# Fitting a helical binder to 5-hydroxyisourate hydrolase

How can a small helical protein cover greasy side chains without stranding the polar groups between them? This site on bacterial 5-hydroxyisourate hydrolase poses that problem: its strands and loops mix leucines, prolines and aromatic rings with histidines, serines and exposed backbone, all of which give up water when buried.

Target sequence: MSQTRIHQLKQILLACALAGATTFAAAAPNPLSVHVLDLQSGQPTAGVRVTLEQRAGEGWRALAAGVTNAQGRIAALYPEDKAMAAGDYRIVFETGEHYARLKQDTFFPRIPVEFKVGGSAQHYHVPLLLSPFGYSTYRGN

Starting binder, 65 residues in three helices: GLEEIFENYAKFFEENGIEDPEELFEQQMEQIAKLADEAGNEKVLEFYKEQKELFDKFKEFLKKR

In silico complex, binder last:
């Protein structure tokens, strides 16, 4: 019995090491993600179109776009296989379209969220707590 | 029901690393209050009252967790 337990422990340790090494070899996560919650329903907000823009002179250049999934998320909003350059960015949530589909009034035709990218941060996560006449955002994890 | 909504709020805050949910609700309440005051809009005022009640109930929900 004790020899059988030692062999089992060796197999478990080897499997964990291989699984851990495989996990660490996975591609780096996308540098930008968003997550939207509808405060009225308490549900993640699916189907919200979101555009990422980068400041270019006095204006903005569109870099990417996505639509929130069934969990209210866009996990990968930044163009794939590119490091996020330092600079000023804007995420534009097309929340007016969302409320129009629900036949509800809103004060906001859309919600732009500007933020700076710099320092050593490797991931930016932008949650949005959404209601028709107010919103809140936070730099999340 | 309200408990399901509040559980979903709590889950959202946890999943997104939001440590001060009261601050985020207060930001919303301030925005809505300004709109209700500036516009004199009964619809926005009614929304303010509903959101304040919801937020107050959520605070009580958090005390019980």

All structures and binding effects here are computed, not measured, and may be mistaken. Each candidate is compared with the parent, the best design so far, and its mutations are dropped unless it replaces that parent. Mutations are always in the binder, and the residues they contact belong to the target.

## The rim and the first loop

The binder's E15 forms a salt bridge with target R73, while Q51 and L54 graze target L39. What do E15->K, Q51->E and L54->W do to the predicted strength of the complex?

They weaken it greatly, and no reliable pose emerges. A lysine facing R73 could turn attraction into repulsion, though the other mutations may contribute.

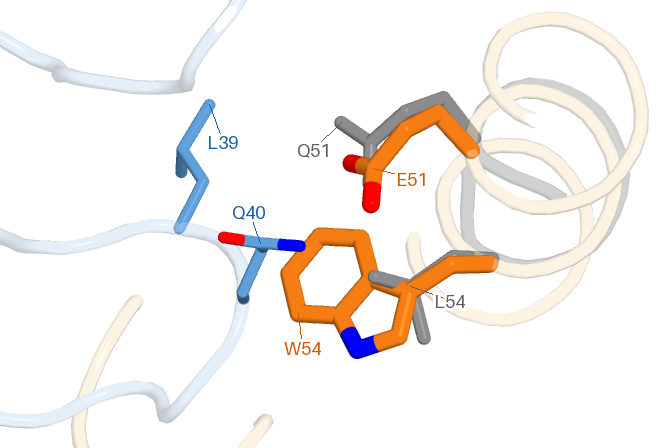
Q51->E and L54->W near target L39 and Q40, overlaid on the parent's pose, with old side chains gray, new ones orange and target residues blue. Here and below, any dashes link polar atoms that lie close in one sampled model; some don't hold up in repeat predictions, and the text doesn't count them.

The binder's I18 rests on target P127 and Y138. L24 lies against L129, S136 and Y138, its backbone hydrogen-bonded to S136, and E30 has no lasting contact. Would I18->L, L24->I and E30->N be an upgrade?

Yes, a predicted upgrade, and this becomes the parent. L18 keeps Y138, I24 keeps S136, and N30 stays free. The binder's N16 and Q28 gain hydrogen bonds to Y138 and S136 respectively, so the reshaped side chains may let their neighbors settle better.

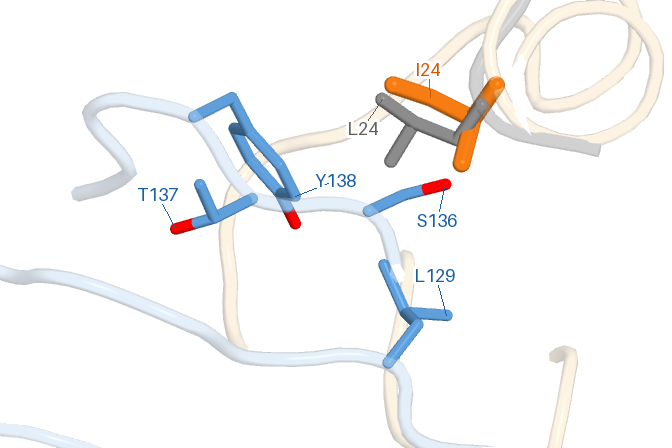
L24->I with target L129, S136, T137 and Y138.

## Helix 1 and the aromatic contacts

The binder's Y9 covers target L37, L39 and G42 and hydrogen-bonds to the L39 backbone. F12 sits among H35, V36, L37, P127 and L129, F47 among Q40, S131, P132 and F133, and F55 on L39. Do Y9->H, F12->L, F47->W and F55->A hurt binding?

Yes, the predicted loss is severe, with no trustworthy pose. Resizing so many aromatic side chains together probably spoils the fit.

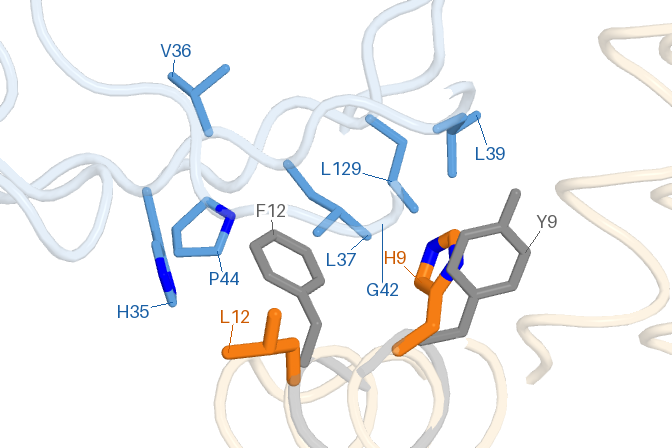
F12->L and Y9->H overlaid on the parent's pose, near target H35, L37, L39 and L129.

The binder's N8 touches target G42 and hydrogen-bonds to its backbone, L35 meets F107 and F133, and F12 and F47 sit as before. Are N8->I, F12->Y, L35->F and F47->N together beneficial, detrimental or neutral?

Strongly detrimental in the prediction, again without a dependable pose. Isoleucine lacks the hydrogen-bonding amide, and asparagine cannot replace a ring's surface, but the causes cannot be separated.

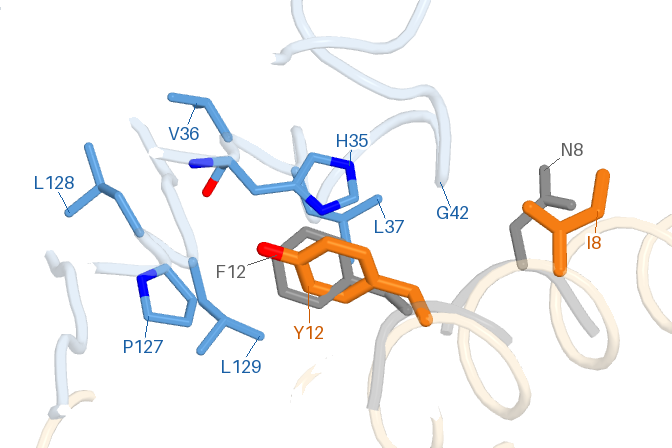
F12->Y and N8->I overlaid on the parent's pose, near target H35, L37, G42 and P127.

The binder's N8 and Y9 hydrogen-bond to the target backbone at G42 and L39, and L54 brushes L39. Is the combination N8->V, Y9->W and L54->V neutral?

No, it is predicted to be detrimental. V8 moves to target P44, W9 keeps the tyrosine's packing partners, and V54 loses contact. Neither backbone hydrogen bond survives, suggesting that nonpolar contact alone serves this loop poorly.

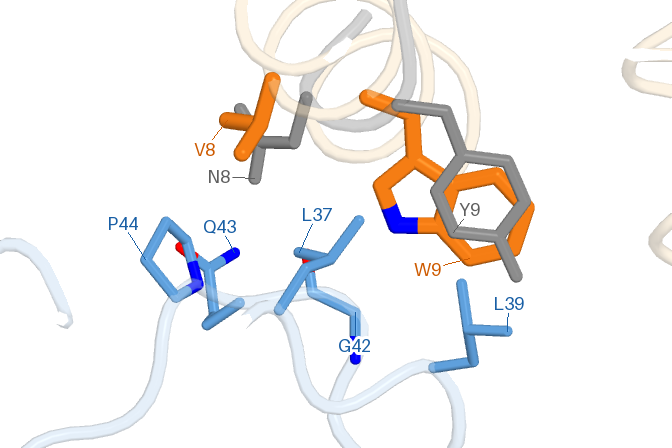
Y9->W and N8->V with target L37, L39, G42 and P44.

The binder's Y9 and F12 flank target L37, E15 pairs with R73, and L18 touches Y138. What do Y9->E, F12->W, E15->L and L18->M do to the complex?

They sharply weaken predicted binding and leave the pose uncertain. A carboxylate against leucines, an enlarged ring and a lost salt bridge are all plausible costs.

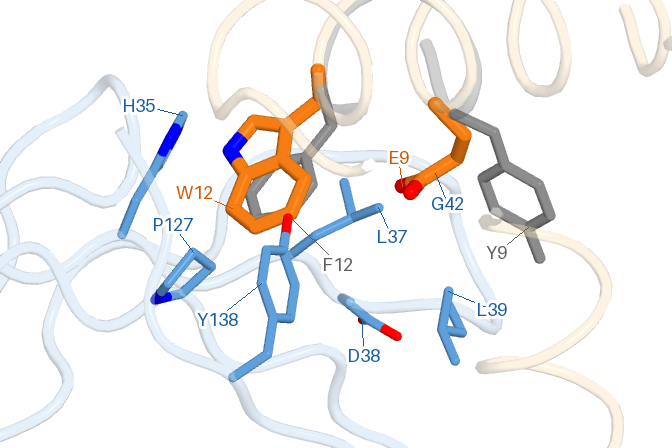
F12->W and Y9->E overlaid on the parent's pose, near target H35, L37, L39 and P127.

The binder's N8 hydrogen-bonds to target G42, and I32 leans on F133. Suppose N8->L and I32->Y are swapped in. Is that an upgrade?

No, a large predicted downgrade. L8 touches G42 without the hydrogen bond, while Y32 reaches S131 as well as F133. The missing bond or crowding by tyrosine could be responsible.

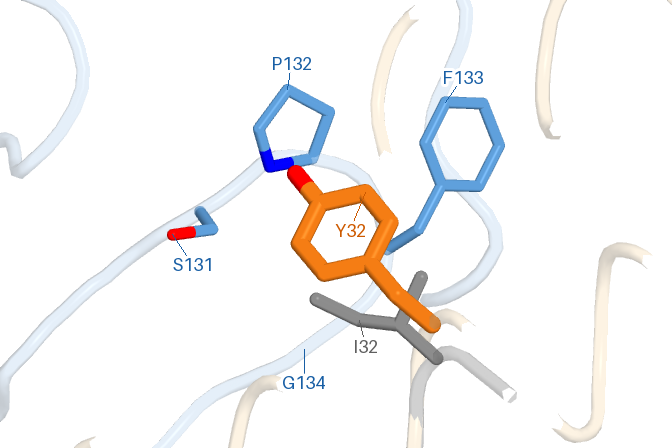
I32->Y with target S131, P132, F133 and G134.

The binder's E4 skims target Q43, F12 fills the patch between H35 and L129, L35 meets F107 and F133, and L54 grazes L39. Do E4->P, F12->M, L35->R and L54->Q hurt?

Yes, predicted binding falls. P4 makes no lasting contact, R35 keeps the leucine's partners, and Q54 hydrogen-bonds to the Q40 backbone. M12 retains only L37 and L129, suggesting that a flexible chain covers this patch less well than a ring.

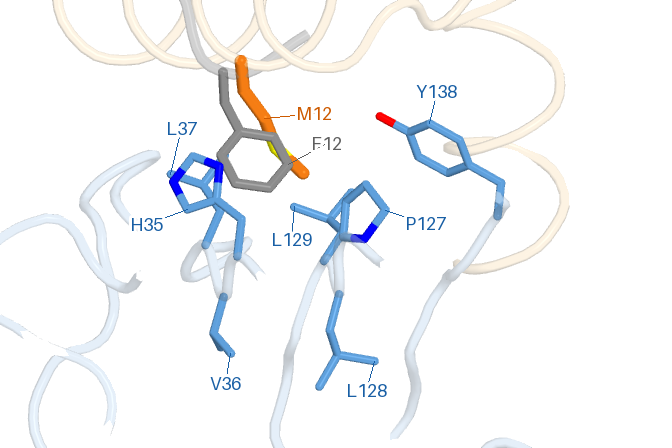
F12->M with target H35, V36, L37, P127 and L129.

## The histidine patch and its neighbors

The binder's N16 hydrogen-bonds to target H35 and H125, touches P127, and bonds through its backbone to Y138 and N141. F47 lies against Q40 and S131 through F133. Which label fits N16->D with F47->Y: beneficial, detrimental or neutral?

Neutral, by prediction, so the parent stays. D16 keeps the histidine bonds and adds a salt bridge to R73, and Y47 hydrogen-bonds to S131. Backbone bonds from binder positions 16 and 24 to Y138 and S136 disappear, perhaps offsetting those gains.

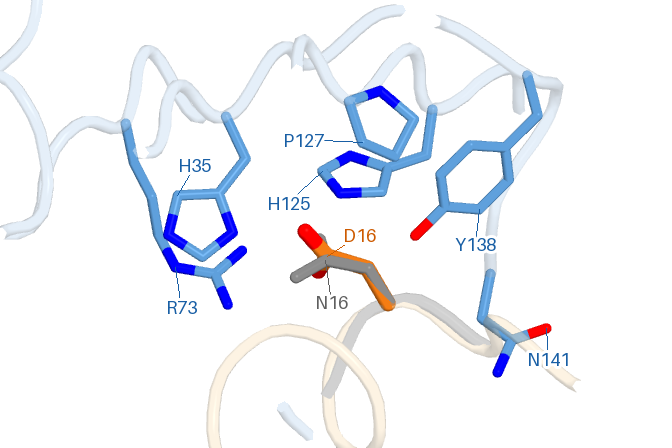
N16->D with target H35, R73, H125 and P127.

The binder's F12 is surrounded by target H35, V36, L37, P127 and L129, and L18 rests on Y138. Is F12->Y with L18->W a neutral change?

No, it is predicted to be very detrimental. Y12 hydrogen-bonds to the backbone of H35 and L128 but leaves V36, P127 and L129. W18 spreads over P127 and S136 through Y138. The added hydroxyl and bulk may displace a better nonpolar fit.

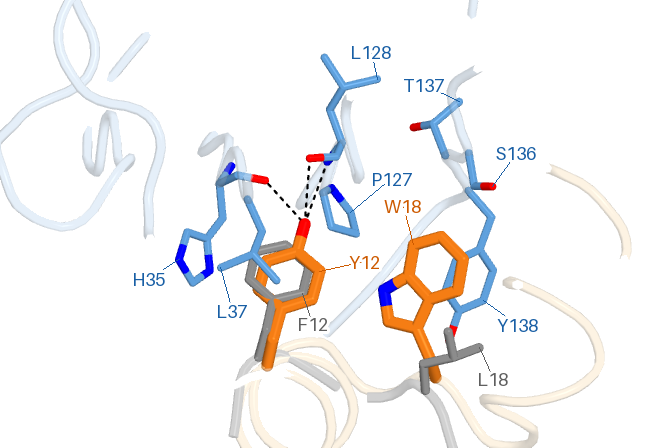
F12->Y and L18->W with target H35, L37, P127, L128 and Y138.

The binder's Y9 hydrogen-bonds to target L39, and F47 spans Q40 and S131 through F133. What do Y9->F and F47->L do to the strength of the complex?

They are predicted to weaken it. F9 packs as tyrosine does but lacks the bonding hydroxyl, and L47 reaches only F133. Either loss could matter.

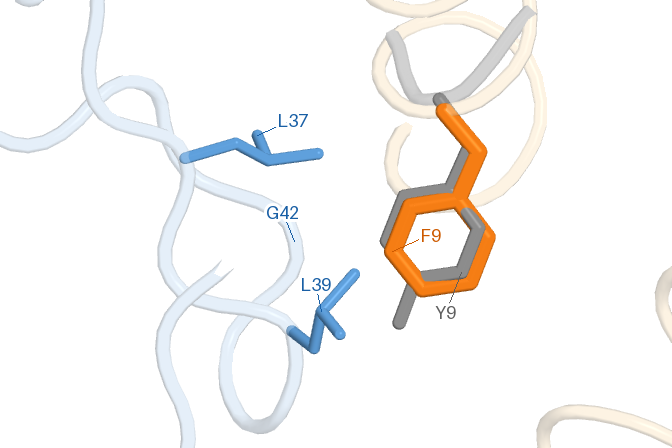
Y9->F with target L37, L39 and G42, the old binder overlaid on the new pose.

The binder's Q28 hydrogen-bonds to target S131, S136 and the L129 backbone and touches G134 and Y135. E15 pairs with R73, and F47 adjoins F133. Would E15->Y, Q28->L and F47->Y be an upgrade?

No, a steep downgrade in predicted binding. Y15 touches and hydrogen-bonds to R73 but offers no countercharge, and Y47 keeps the existing packing. L28 trades hydrogen bonds for wider packing that includes L39 and L129, possibly burying polar groups without partners.

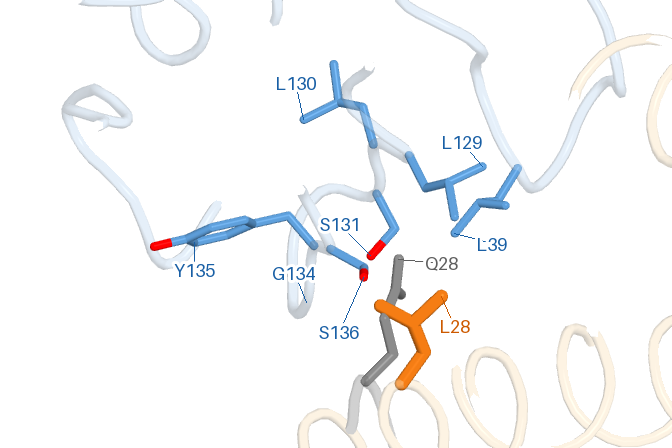
Q28->L with target L39, L129, S131, Y135 and S136.

The binder's F12 covers the target patch around L37 and P127, and L18 meets Y138. Do F12->A and L18->Y hurt binding?

Yes, badly, according to the prediction. A12 reaches only L37, and Y18 finds nothing beyond Y138. Removing the ring at position 12 probably leaves a hollow.

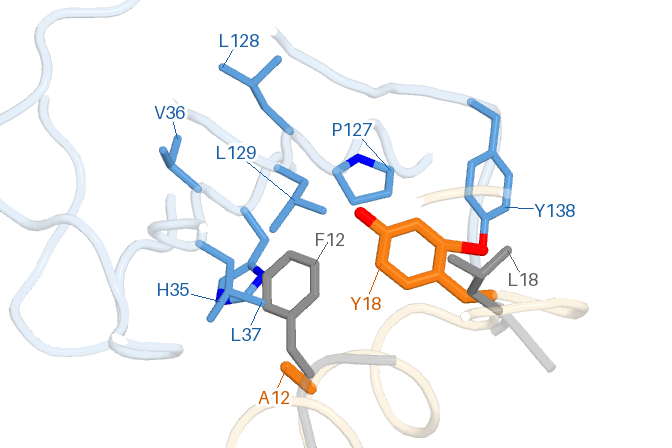
F12->A and L18->Y with target H35, L37, P127, L129 and Y138.

The binder's N16 hydrogen-bonds to target H35 and H125, and F55 touches L39. Is N16->V with F55->V beneficial, detrimental or neutral?

The prediction is strongly detrimental, and the binder shifts position. V16 touches only P127 and Y138, and V55 loses contact. The histidine bonds may help hold helix 1 in register.

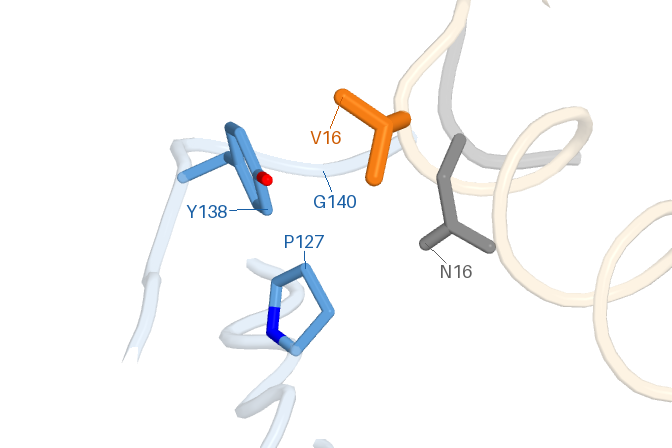
N16->V with target P127, Y138 and G140, the old binder overlaid on the new pose.

## Helices 2 and 3 and the loops beside them

The binder's N16 bonds to target H35 and H125, I24 to S136, and Q28 to L129, S131 and S136, while K43 pairs with D105. Is the set N16->H, I24->L, Q28->F and K43->E neutral?

No, predicted binding drops heavily. H16 keeps H35 but loses H125, L24 loses its backbone bond, and F28 packs without hydrogen bonds. E43 touches F133 but brings a negative charge near D105, so repulsion may compound the losses.

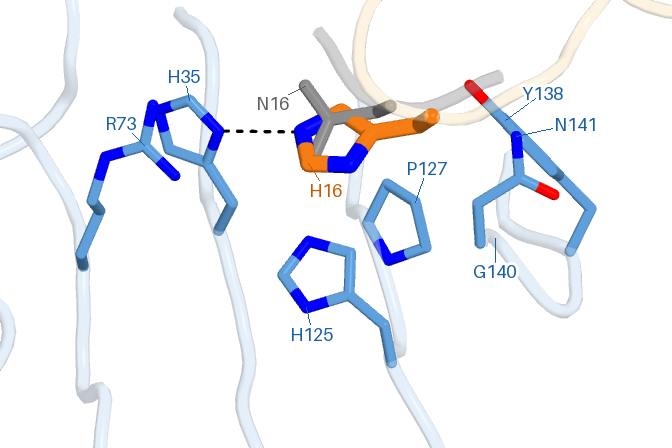
N16->H with target H35, H125, P127, Y138 and N141.

The binder's E4 grazes target Q43, F13 rests on L129, G17 skims Y138 and N141, and F47 adjoins S131 through F133. What do E4->V, F13->L, G17->S and F47->Y do to the complex?

They weaken it in the prediction. V4 and L13 make no lasting contact, while S17 and Y47 hydrogen-bond to N141 and S131 respectively. Uncovering part of L129, or losing glycine's flexibility in the loop, may outweigh these bonds.

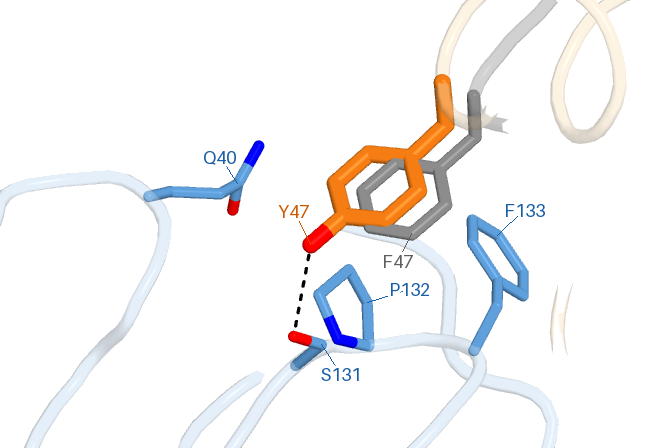
F47->Y with target Q40, S131, P132 and F133.

The binder's Q28 hydrogen-bonds to target L129, S131 and S136, and K43 forms a salt bridge with D105. Would swapping in Q28->N and K43->F be an upgrade?

No, a predicted downgrade. N28 touches G134 and Y135 without hydrogen bonds, and F43 exchanges the salt bridge for contact with F133. The shorter amide may pay for burial without reaching a partner.

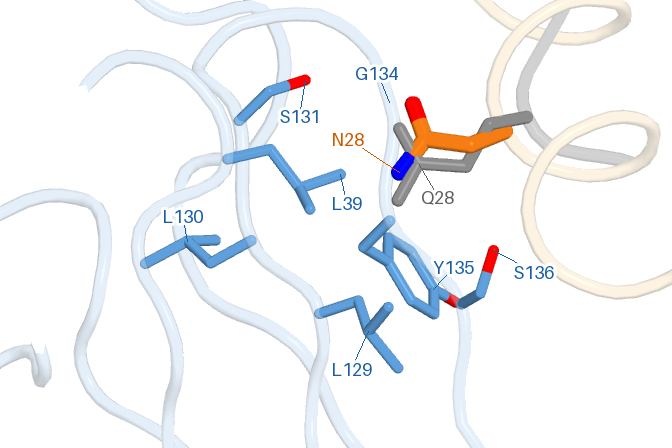
Q28->N with target L129, S131, G134, Y135 and S136.

The binder's E3 and N41 have no lasting contacts, Q28 bonds to target L129, S131 and S136, and Q51 brushes L39 and Q40. Do E3->Q, Q28->A, N41->Q and Q51->M hurt binding?

No, they are predicted to help, and this becomes the parent. Q3 and Q41 stay free, A28 touches only Y135, and M51 settles onto L39 and Q40. The binder's I24, F25 and Q31 also gain packing. Alanine may ease crowding without burying an unpaired amide, while methionine suits L39, though neither is tested alone.

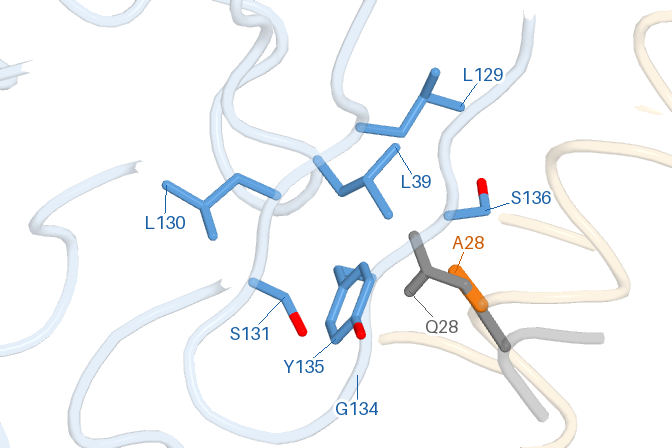
Q28->A with target L39, L129, S131, Y135 and S136.

The binder's L18 touches target Y138, and V44 touches F133. Which label fits L18->A with V44->A: beneficial, detrimental or neutral?

Beneficial in the prediction, and both mutations are kept. Each alanine retains its partner, and the binder's K43 now rests on F133. Smaller side chains may allow a closer approach, but the contacts explain little of the gain.

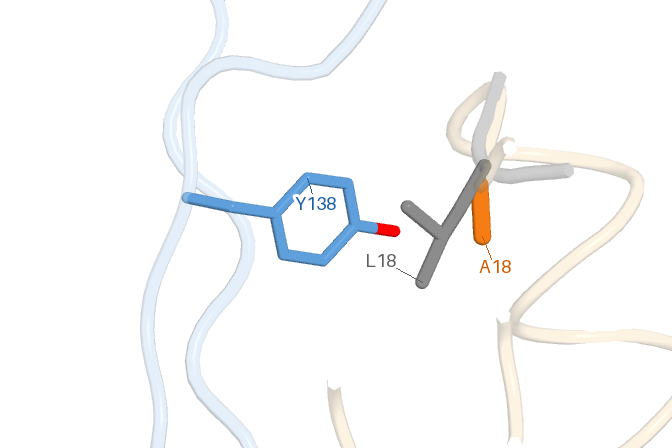
L18->A with target Y138.

## The whole interface

That last candidate is the best overall, with a confidently modelled interface and much stronger predicted binding than the start. It carries E3->Q, I18->A, L24->I, Q28->A, E30->N, N41->Q, V44->A and Q51->M.

Final sequence: GLQEIFENYAKFFEENGAEDPEEIFEQAMNQIAKLADEAGQEKALEFYKEMKELFDKFKEFLKKR

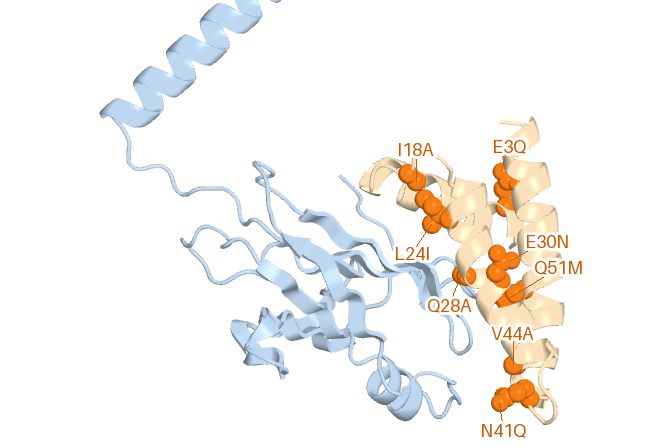
The final complex, target pale blue and binder pale orange, with side chains that differ from the start as orange spheres.

Because mutations come in groups, each positional preference is an inference. On binder helix 1, the predictions favor phenylalanines at 12 and 13 over the target patch around L37, P127 and L129. They also favor precise polar partners: N8 and Y9 for the target backbone at G42 and L39, E15 for R73, and asparagine or perhaps aspartate at 16 for H35 and H125.

Around target F133, the favored binder residues are I32, L35 and F47, with tyrosine at 47 showing no clear advantage. Methionine at binder position 51 suits target L39, and alanines at 18, 28 and 44 suit target Y138, Y135 and F133.

The predictions argue against replacing the binder's F12, stripping hydrogen bonds from 8, 9 or 16, putting large rings at 18, 28 or 32, and facing target R73 or D105 with a like charge. They favor a close, uncrowded fit over simply adding contacts.